# Mutating a minibinder against a TetR/AcrR family transcriptional regulator

The target is a TetR/AcrR family transcriptional regulator from Thermomonosporaceae.

Target sequence: MRCIERQRPPDDGASSGGPRSGDRRPGGLRLAEVYDPARPGLPRGRSSLPAPVVRKAQRERLLGAVISAVAEHGYPGTTVAMVVARARVSRKAFYDHFTGLEDCFLTALADAQKVILRELMNAPKGLGEKPSPLAVLQAGLRSYLTLCAREPEYARCILVELPAVGPRALKGRNKAYGAVADVLRLWREHAAKRHPEWPPVEETAYRAAVGAIAELITAHVCAGDAAGLPALHGPLTAILLRILAAPLPYDG

Starting binder: DDDDDDKFDEVMFFVKVLEPLIREVFAFNPNPDEEDMEELFEEAAEMLIEYAEEFGLDSDELEKLIKKELKKFKKELEEEAKEDK

In silico complex, binder last:
């Protein structure tokens, strides 16, 4: 089922005044390449740059360009021509790196996941030595919601456009959802050490919790409101605690 | 100290959580390049050791445990990649 897409016009952002007004959040994390006709092309032919430097730059441009192109046009509406035009590289350079659009797109998602993992690995450093189970859950959820708000093109690609890519992409999505369910299981098992009175959790509850969170985040992204995702922190915490039978007190 | 046991448990919890997070990274690339995998696991080990050192834990013993757990998990991932072929 396709989301009803509200076409978000390319907005100069002058009236927003928020993080989307061309301002980037601290950290400089940008997974999507925004088209900039003033951006210089990469050197061609007689080169003053080493070939590995040029190849790395080409790859990075292509990966960012495919994310922005798919977020704007949808996966079925994206062509190699669009991607190379955005990246300001040749079609030959594209095929030097990738076998086609699917290969480029899935590679871009995998590279983005590595960047996101590095961000998430730093989340515990702000929690102190003996964080409560609730603080741990909230730190992870807040980090993910904030990442999606900072990277709305990536969020659209992974949550909305991925099914259109095909069976390989759907198999990957299922594995990723299973991995998040395993994170929730590990959290619940760890938290239960401090709460022996908690009831057992049905094994399928963990994947159901992922589904609930993913659907609610997807709905916001489909509505063009990735910027509003951090405000879901409280309601999503409440949903997670109920589904996972983890009755920790909080005001959500 | 008694507090060291609690700190140790918390560090080991984050070591275990890292495994499915790494698995998520490879969800769209079931046959990861060997150098990419090595680099990611080295980065993961460094970050977990850094986390433990911030709590004042003995890094020599904990470093061995962290590397052991990550090596075991890396082997599991490599076996899964063979089964998908």
């Amino acid at each position: 089922m396709r989301c009803i897409e509200r076409q978000r016009p390319p907005d100069d952002g002058a009236s927003s005044g928020g993080p989307r007004s061309g301002d980037r959040r601290p950290g400089g994390l940008r997974l999507a390449e925004v088209y900039d006709p003033a951006r210089p092309g990469l050197p061609r032919g007689r080169s003053s740059l080493p070939a590995p430097v040029v190849r790395k730059a080409q790859r990075e441009r292509l990966l960012g360009a495919v994310i922005s192109a798919v977020a704007e046009h949808g996966y079925p509406g994206t062509t190699v021509a669009m991607v190379v035009a955005r990246a300001r590289v040749s079609r030959k350079a594209f095929y030097d790196h990738f076998t086609g659009l699917e290969d480029c797109f899935l590679t871009a998602l995998a590279d983005a996941q590595k960047v996101i993992l590095r961000e998430l690995m730093n989340a515990p450093k702000g929690l102190g030595e003996k964080p409560s189970p609730l603080a741990v859950l909230q730190a992870g959820l807040r980090s993910y919601l904030t990442l999606c708000a900072r990277e709305p093109e990536y969020a659209r690609c992974i949550l909305v456009e991925l099914p259109a890519v095909g069976p390989r992409a759907l198999k990957g999505r299922n594995k990723a959802y299973g991995a998040v369910a395993d994170v929730l299981r590990l959290w619940r098992e760890h938290a239960a050490k401090r709460h022996p009175e908690w009831p057992p959790v049905e094994e399928t509850a963990y994947r159901a919790a992922v589904g609930a969170i993913a659907e609610l985040i997807t709905a916001h992204v489909c509505a063009g409101d990735a910027a509003g995702l951090p405000a879901l922190h409280g309601p999503l915490t409440a949903i997670l605690l109920r589904i996972l039978a983890a009755p920790l007190p909080y005001d959500g | 100290d008694d507090d060291d046991d609690d700190k140790f448990d918390e560090v080991m919890f984050f070591v275990k959580v890292l495994e499915p997070l790494i698995r998520e990274v490879f969800a769209f690339n079931p046959n990861p390049d060997e150098e990419d995998m090595e680099e990611l696991f080295e980065e993961a080990a460094e970050m977990l050791i850094e986390y433990a050192e911030e709590f004042g834990l003995d890094s020599d013993e904990l470093e061995k445990l962290i590397k052991k757990e990550l090596k075991k998990f890396k082997k599991e991932l490599e076996e899964e990649a063979k089964e998908d072929k």

All structures and binding effects here are computed predictions, not measurements.

## Mutant 1

Do K7R, F14L and F55Y cost us any binding? No, predicted binding holds. On helix 1, binder position 7 loses its salt bridge to target Glu129, and position 14 leaves target Pro124. Tyr55, on helix 2, only grazes the target loop its predecessor rested on. These contacts seem dispensable, and the starting design remains the running best.

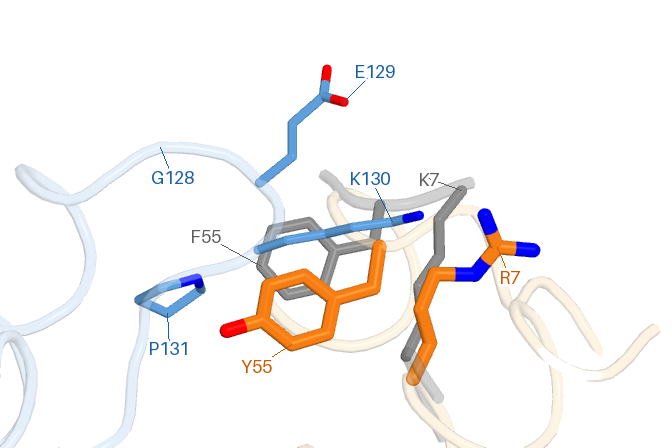
F55Y and K7R near target Gly128, Glu129, Lys130 and Pro131, with old side chains gray, new ones orange and target residues blue. In every panel, a dashed line is a polar contact in that particular model; only those that persist from model to model count as bonds in the text.

## Mutant 2

How does the L18Y, F28L, M47L mutant stack up against the running best? Roughly level in predicted binding. Binder positions 18 and 47 still touch target Met121. In the binder's loop, the smaller Leu28 keeps target Leu162 and Gly172 but gives up Ile158 and Arg173. The mutations are dropped.

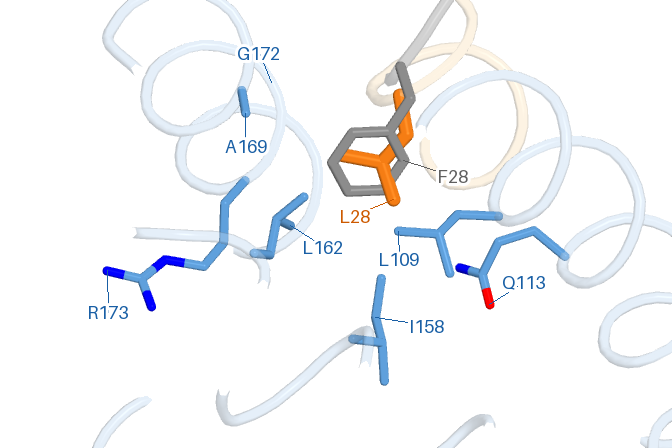
F28L near target Ile158, Leu162, Gly172 and Arg173.

## Mutant 3

Are E24F and F55I likely to strengthen binding? Yes, the prediction improves, and this becomes the running best. On binder helix 1, Glu24 hydrogen-bonded to target Gln113 and touched Ala176. Phe24 bonds to Gln113 through its backbone and lies against Gln113, Ala176 and Val180. Binder Ile55 keeps target Glu129 but loses Gly128.

Replacing a charge with a ring plausibly suits the largely nonpolar patch around position 24, though neither mutation is tested alone.

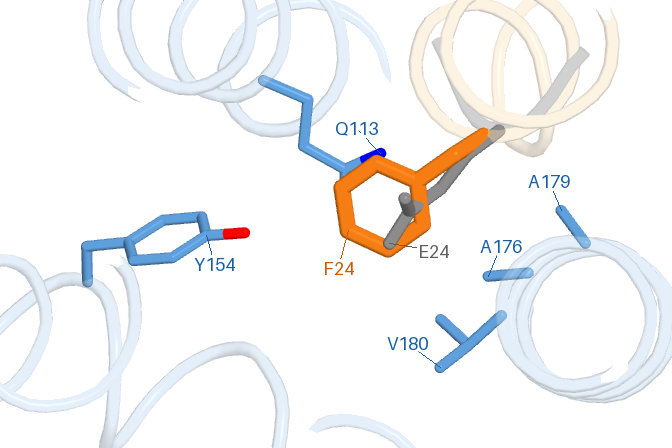
E24F near target Gln113, Ala176 and Val180.

## Mutant 4

Do F24M, D36E and Y51Q affect how the binder binds? They don't appear to in the prediction, so none is kept. Binder Met24, still hydrophobic, trades target Val180 for Ile116. On helix 2, Glu36 preserves a salt bridge to target Lys114 but approaches the like-charged Asp111, while Gln51 loses target Pro124.

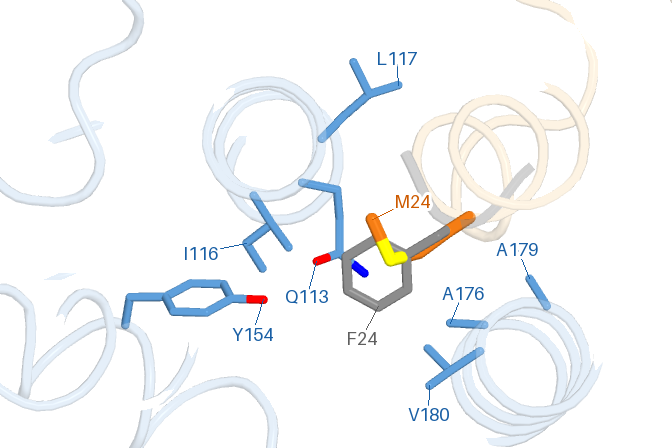
F24M near target Gln113, Ile116, Ala176 and Val180.

## Mutant 5

Will F13Y, E43N and E50V let the binder engage more strongly? No, it is modelled to bind about as strongly, and the running best stands. Tyr13, on binder helix 1, meets target Leu186, Trp187 and His190 just as phenylalanine does. The helix 2 mutations remove salt bridges to target Arg118 and Lys125, which may be worth little because water competes for surface charges.

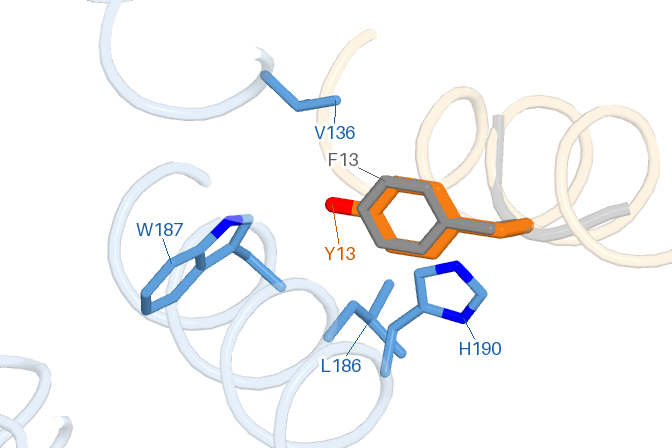
F13Y near target Leu186, Trp187 and His190.

## Mutant 6

Is there a binding cost to F24L and E54D? None is predicted, nor any gain worth keeping. Binder Leu24 retains only target Ala176, and the shorter Asp54 on helix 2 loses a hydrogen bond to the backbone of target Gly126. Position 24 apparently does not require a ring.

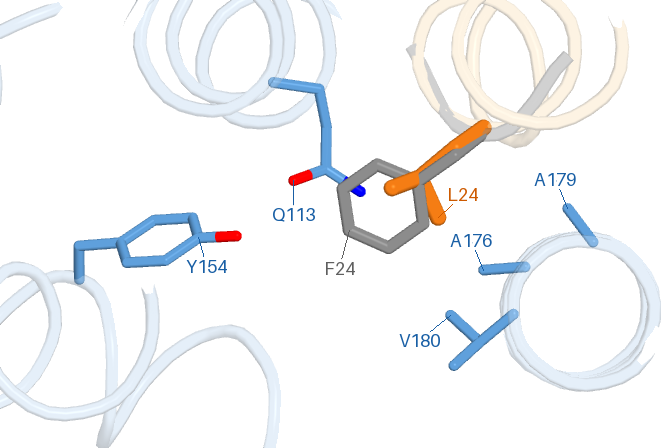
F24L near target Gln113, Ala176 and Val180.

## Mutant 7

How does the F13Y, L18Y mutant compare with the running best? About even in computed binding, so it is set aside. Binder Tyr13 keeps target Leu186, Trp187 and His190, and Tyr18 rests on target Met121 as leucine does. Neither added hydroxyl finds a hydrogen-bond partner on the target.

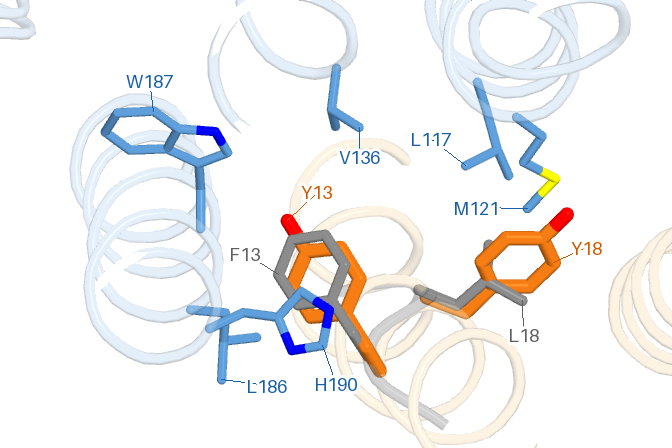
F13Y and L18Y near target Met121, Leu186, Trp187 and His190.

## Mutant 8

Is pairing F13Y with F24M likely to strengthen binding? No, the pair is predicted to be neutral and is not kept. Binder Tyr13 now also reaches target Val136, while Met24 holds Ala176 but lets go of Gln113 and Val180. Both sites seem tolerant of substitutes with similar chemistry.

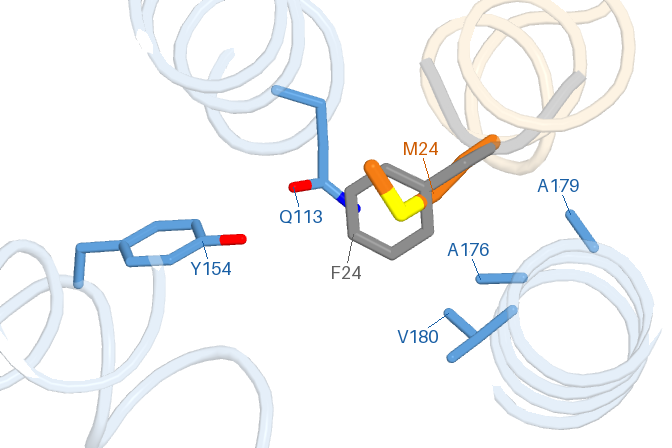
F24M near target Gln113, Ala176 and Val180.

## Mutant 9

Do F13W, F24W and D84E change binding? Not appreciably in the prediction, and the running best stays. Binder Trp13 adds target Val136 and a hydrogen bond to the backbone of Leu186. Binder Trp24 exchanges target Val180 for Ile116, and Glu84, ending helix 3, forms a salt bridge with target Lys175. Larger rings fit without evident benefit.

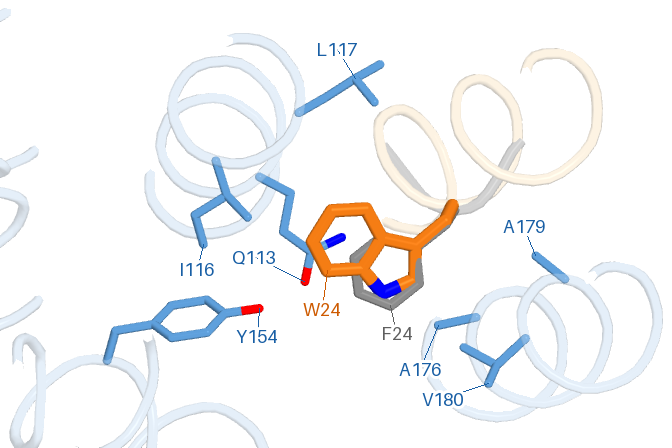
F24W near target Gln113, Ile116, Ala176 and Val180.

## Mutant 10

Will P20V and F28V make the binder engage more strongly? No, less strongly by prediction, so both are discarded. Binder Phe28 fills a pocket formed by target Leu106, Leu109, Gln113, Ile158, Leu162, Gly172 and Arg173, whereas Val28 touches only Ala110. On helix 1, Val20 keeps target Ala179, Asp182 and Val183 but loses Leu186, and binder Phe24 slips off Val180.

Since leucine is tolerated at 28, valine may simply be too short for the pocket, although P20V could share the blame.

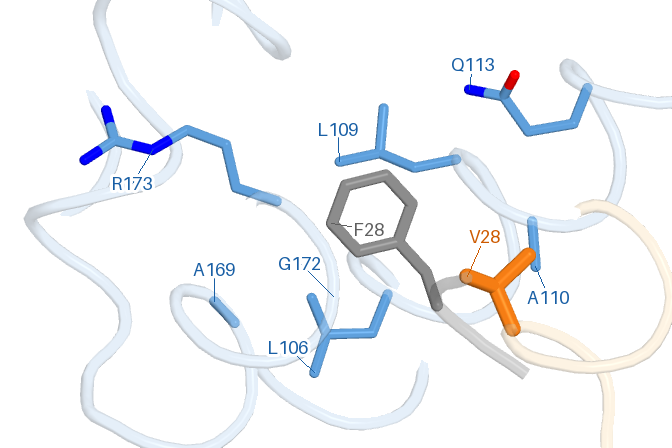
F28V near target Leu106, Leu109, Ala110 and Arg173.

## Mutant 11

Do K7Q, K16L and A27I, all on helix 1, cost us binding? Yes, predicted binding falls, and they are dropped. Binder Leu16 settles onto target Leu186, and Ile27 adds target Gly172 to Lys175 and Ala176. However, binder positions 6 and 7 lose their salt bridges to target Lys130 and Glu129, and Phe24 loses Val180.

Mutant 1 sheds the same bridges harmlessly, so the bulkier Ile27 may be nudging the helix, but the contacts don't settle the cause.

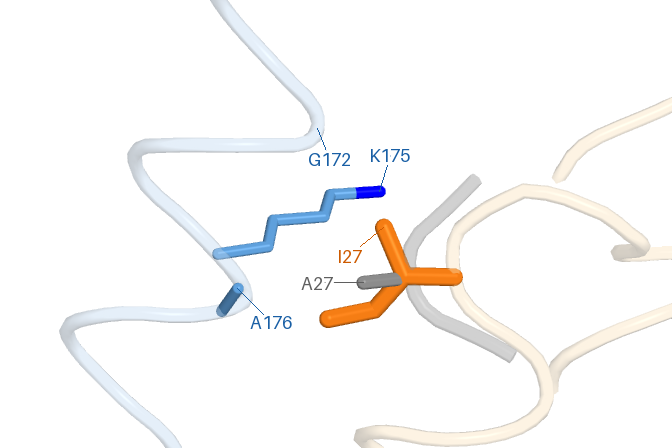
A27I near target Gly172, Lys175 and Ala176.

## Mutant 12

Where does the P20A, F24M, E54A mutant stand against the running best? Roughly level in modelled binding, so nothing carries forward. Binder Ala20 only brushes the target patch from Ala179 to Leu186 that proline covers. Met24 swaps target Val180 for Ile116, and Ala54 forfeits the hydrogen bond to target Gly126, which again looks optional.

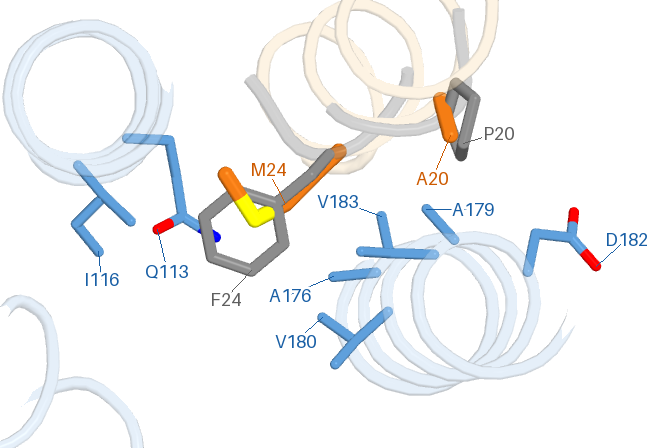
F24M and P20A near target Ile116, Ala176, Ala179 and Val183.

## Mutant 13

Are D6E, L18A and D84E likely to strengthen binding? Yes, predicted binding improves, making this the running best. Binder Glu6 loses aspartate's salt bridge to target Lys130, position 84 loses its faint touch on Lys175, and Ala18 still meets Met121. Elsewhere, binder Lys16 gains target Leu186, Leu21 gains Leu120, and Met47 gains Arg118.

A smaller residue at 18 may let the helices seat more closely, but no mutant isolates that effect.

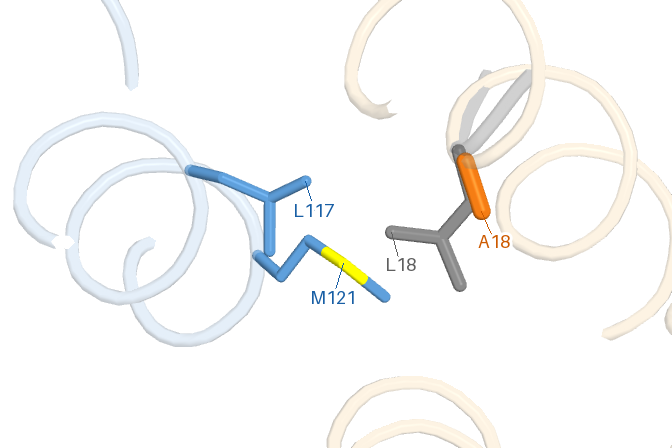
L18A near target Leu117 and Met121.

## Mutant 14

Do P20A and L40Q affect binding? The prediction suggests not, and neither is retained. Binder Ala20 loosens proline's hold on target Ala179, Asp182, Val183 and Leu186, while the polar Gln40 on helix 2 only skims Leu117, where leucine sat snugly. Binder Leu21 picks up target Met121, perhaps compensating.

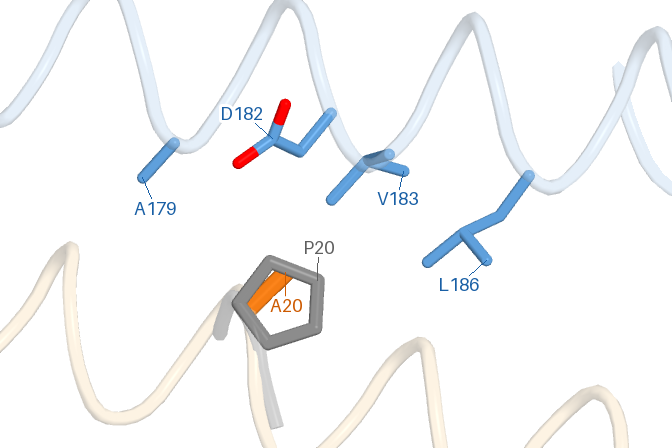
P20A near target Ala179, Asp182, Val183 and Leu186.

## Mutant 15

Will E10L and P20A let the binder grip more strongly? No, about the same strength is expected, leaving the running best in place. Leu10, on binder helix 1, stays against target Pro131 but cannot make glutamate's hydrogen bond to His190. Ala20 again makes only light contact, so proline seems unnecessary there.

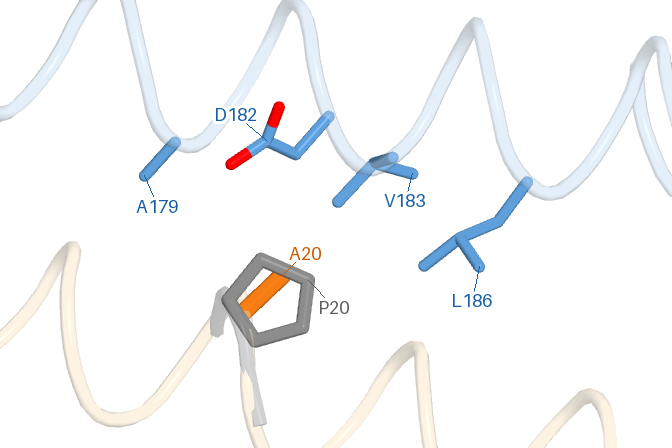
P20A beside target Ala179, Asp182, Val183 and Leu186.

## Mutant 16

Do E10L, F14Y and E43V cost us anything? No, computed binding holds without improving, so they are not adopted. Binder Leu10 again lacks the bond to target His190, and Val43 gives up the salt bridge to Arg118. Binder Tyr14 keeps target Pro124 but loses Val136, which neighboring Phe13 picks up. These polar links again appear expendable.

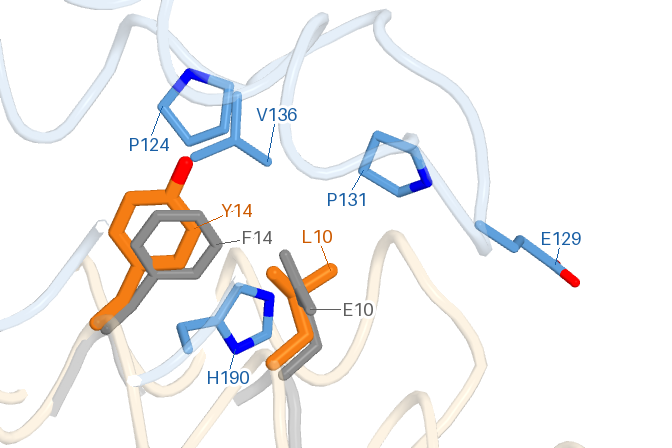
E10L and F14Y near target Pro124, Pro131, Val136 and His190.

## Mutant 17

How does the F13L, L21A mutant stack up against the running best? Behind it in predicted binding, so it is dropped. Binder Leu13 loses target Trp187 while keeping Leu186 and His190. In the middle of helix 1, Leu21 nestles among target Leu117, Leu120 and Val183, whereas Ala21 scarcely reaches Leu117. Both mutations remove hydrophobic bulk, and either could explain the decline.

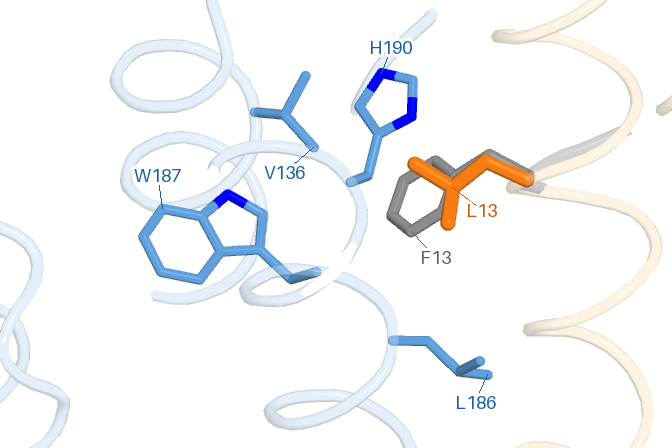
F13L near target Val136, Leu186, Trp187 and His190.

## What the target wants from a binder

The best design overall is mutant 13, which carries D6E, L18A, E24F, F55I and D84E. It is predicted to bind better than the start, with a confidently modelled interface.

Final binder: DDDDDEKFDEVMFFVKVAEPLIRFVFAFNPNPDEEDMEELFEEAAEMLIEYAEEIGLDSDELEKLIKKELKKFKKELEEEAKEEK

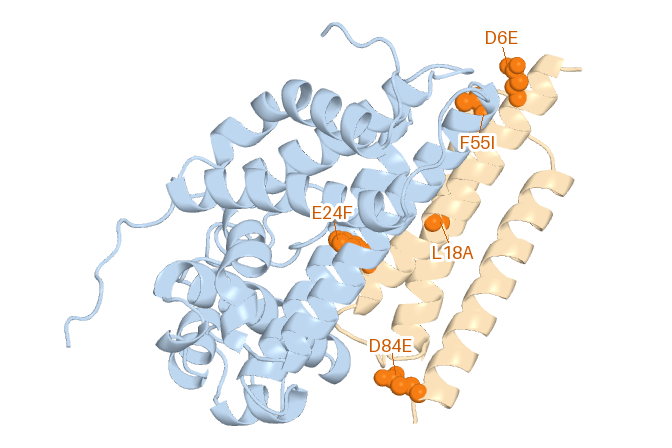
The final complex, with the target pale blue, the binder pale orange and side chains that differ from the start as orange spheres.

The predictions favor a hydrophobic stripe along binder helix 1 and the following loop. Position 13 suits an aromatic ring against target Leu186, Trp187 and His190, and Leu21 fits among target Leu117, Leu120 and Val183. Position 24 accepts phenylalanine, methionine, leucine or tryptophan over target Ala176. Position 28 suits phenylalanine, or at least leucine, reaching toward target Leu162. Alanine suffices at 18, and proline or alanine works at 20.

Charged and polar contacts from binder positions 6, 7, 10, 43, 50 and 54 appear negotiable. The predictions argue against shrinking 13 and 21 together, placing valines at 20 and 28, or combining K7Q, K16L and A27I. Because every mutant combines mutations, these preferences for individual positions remain inferences.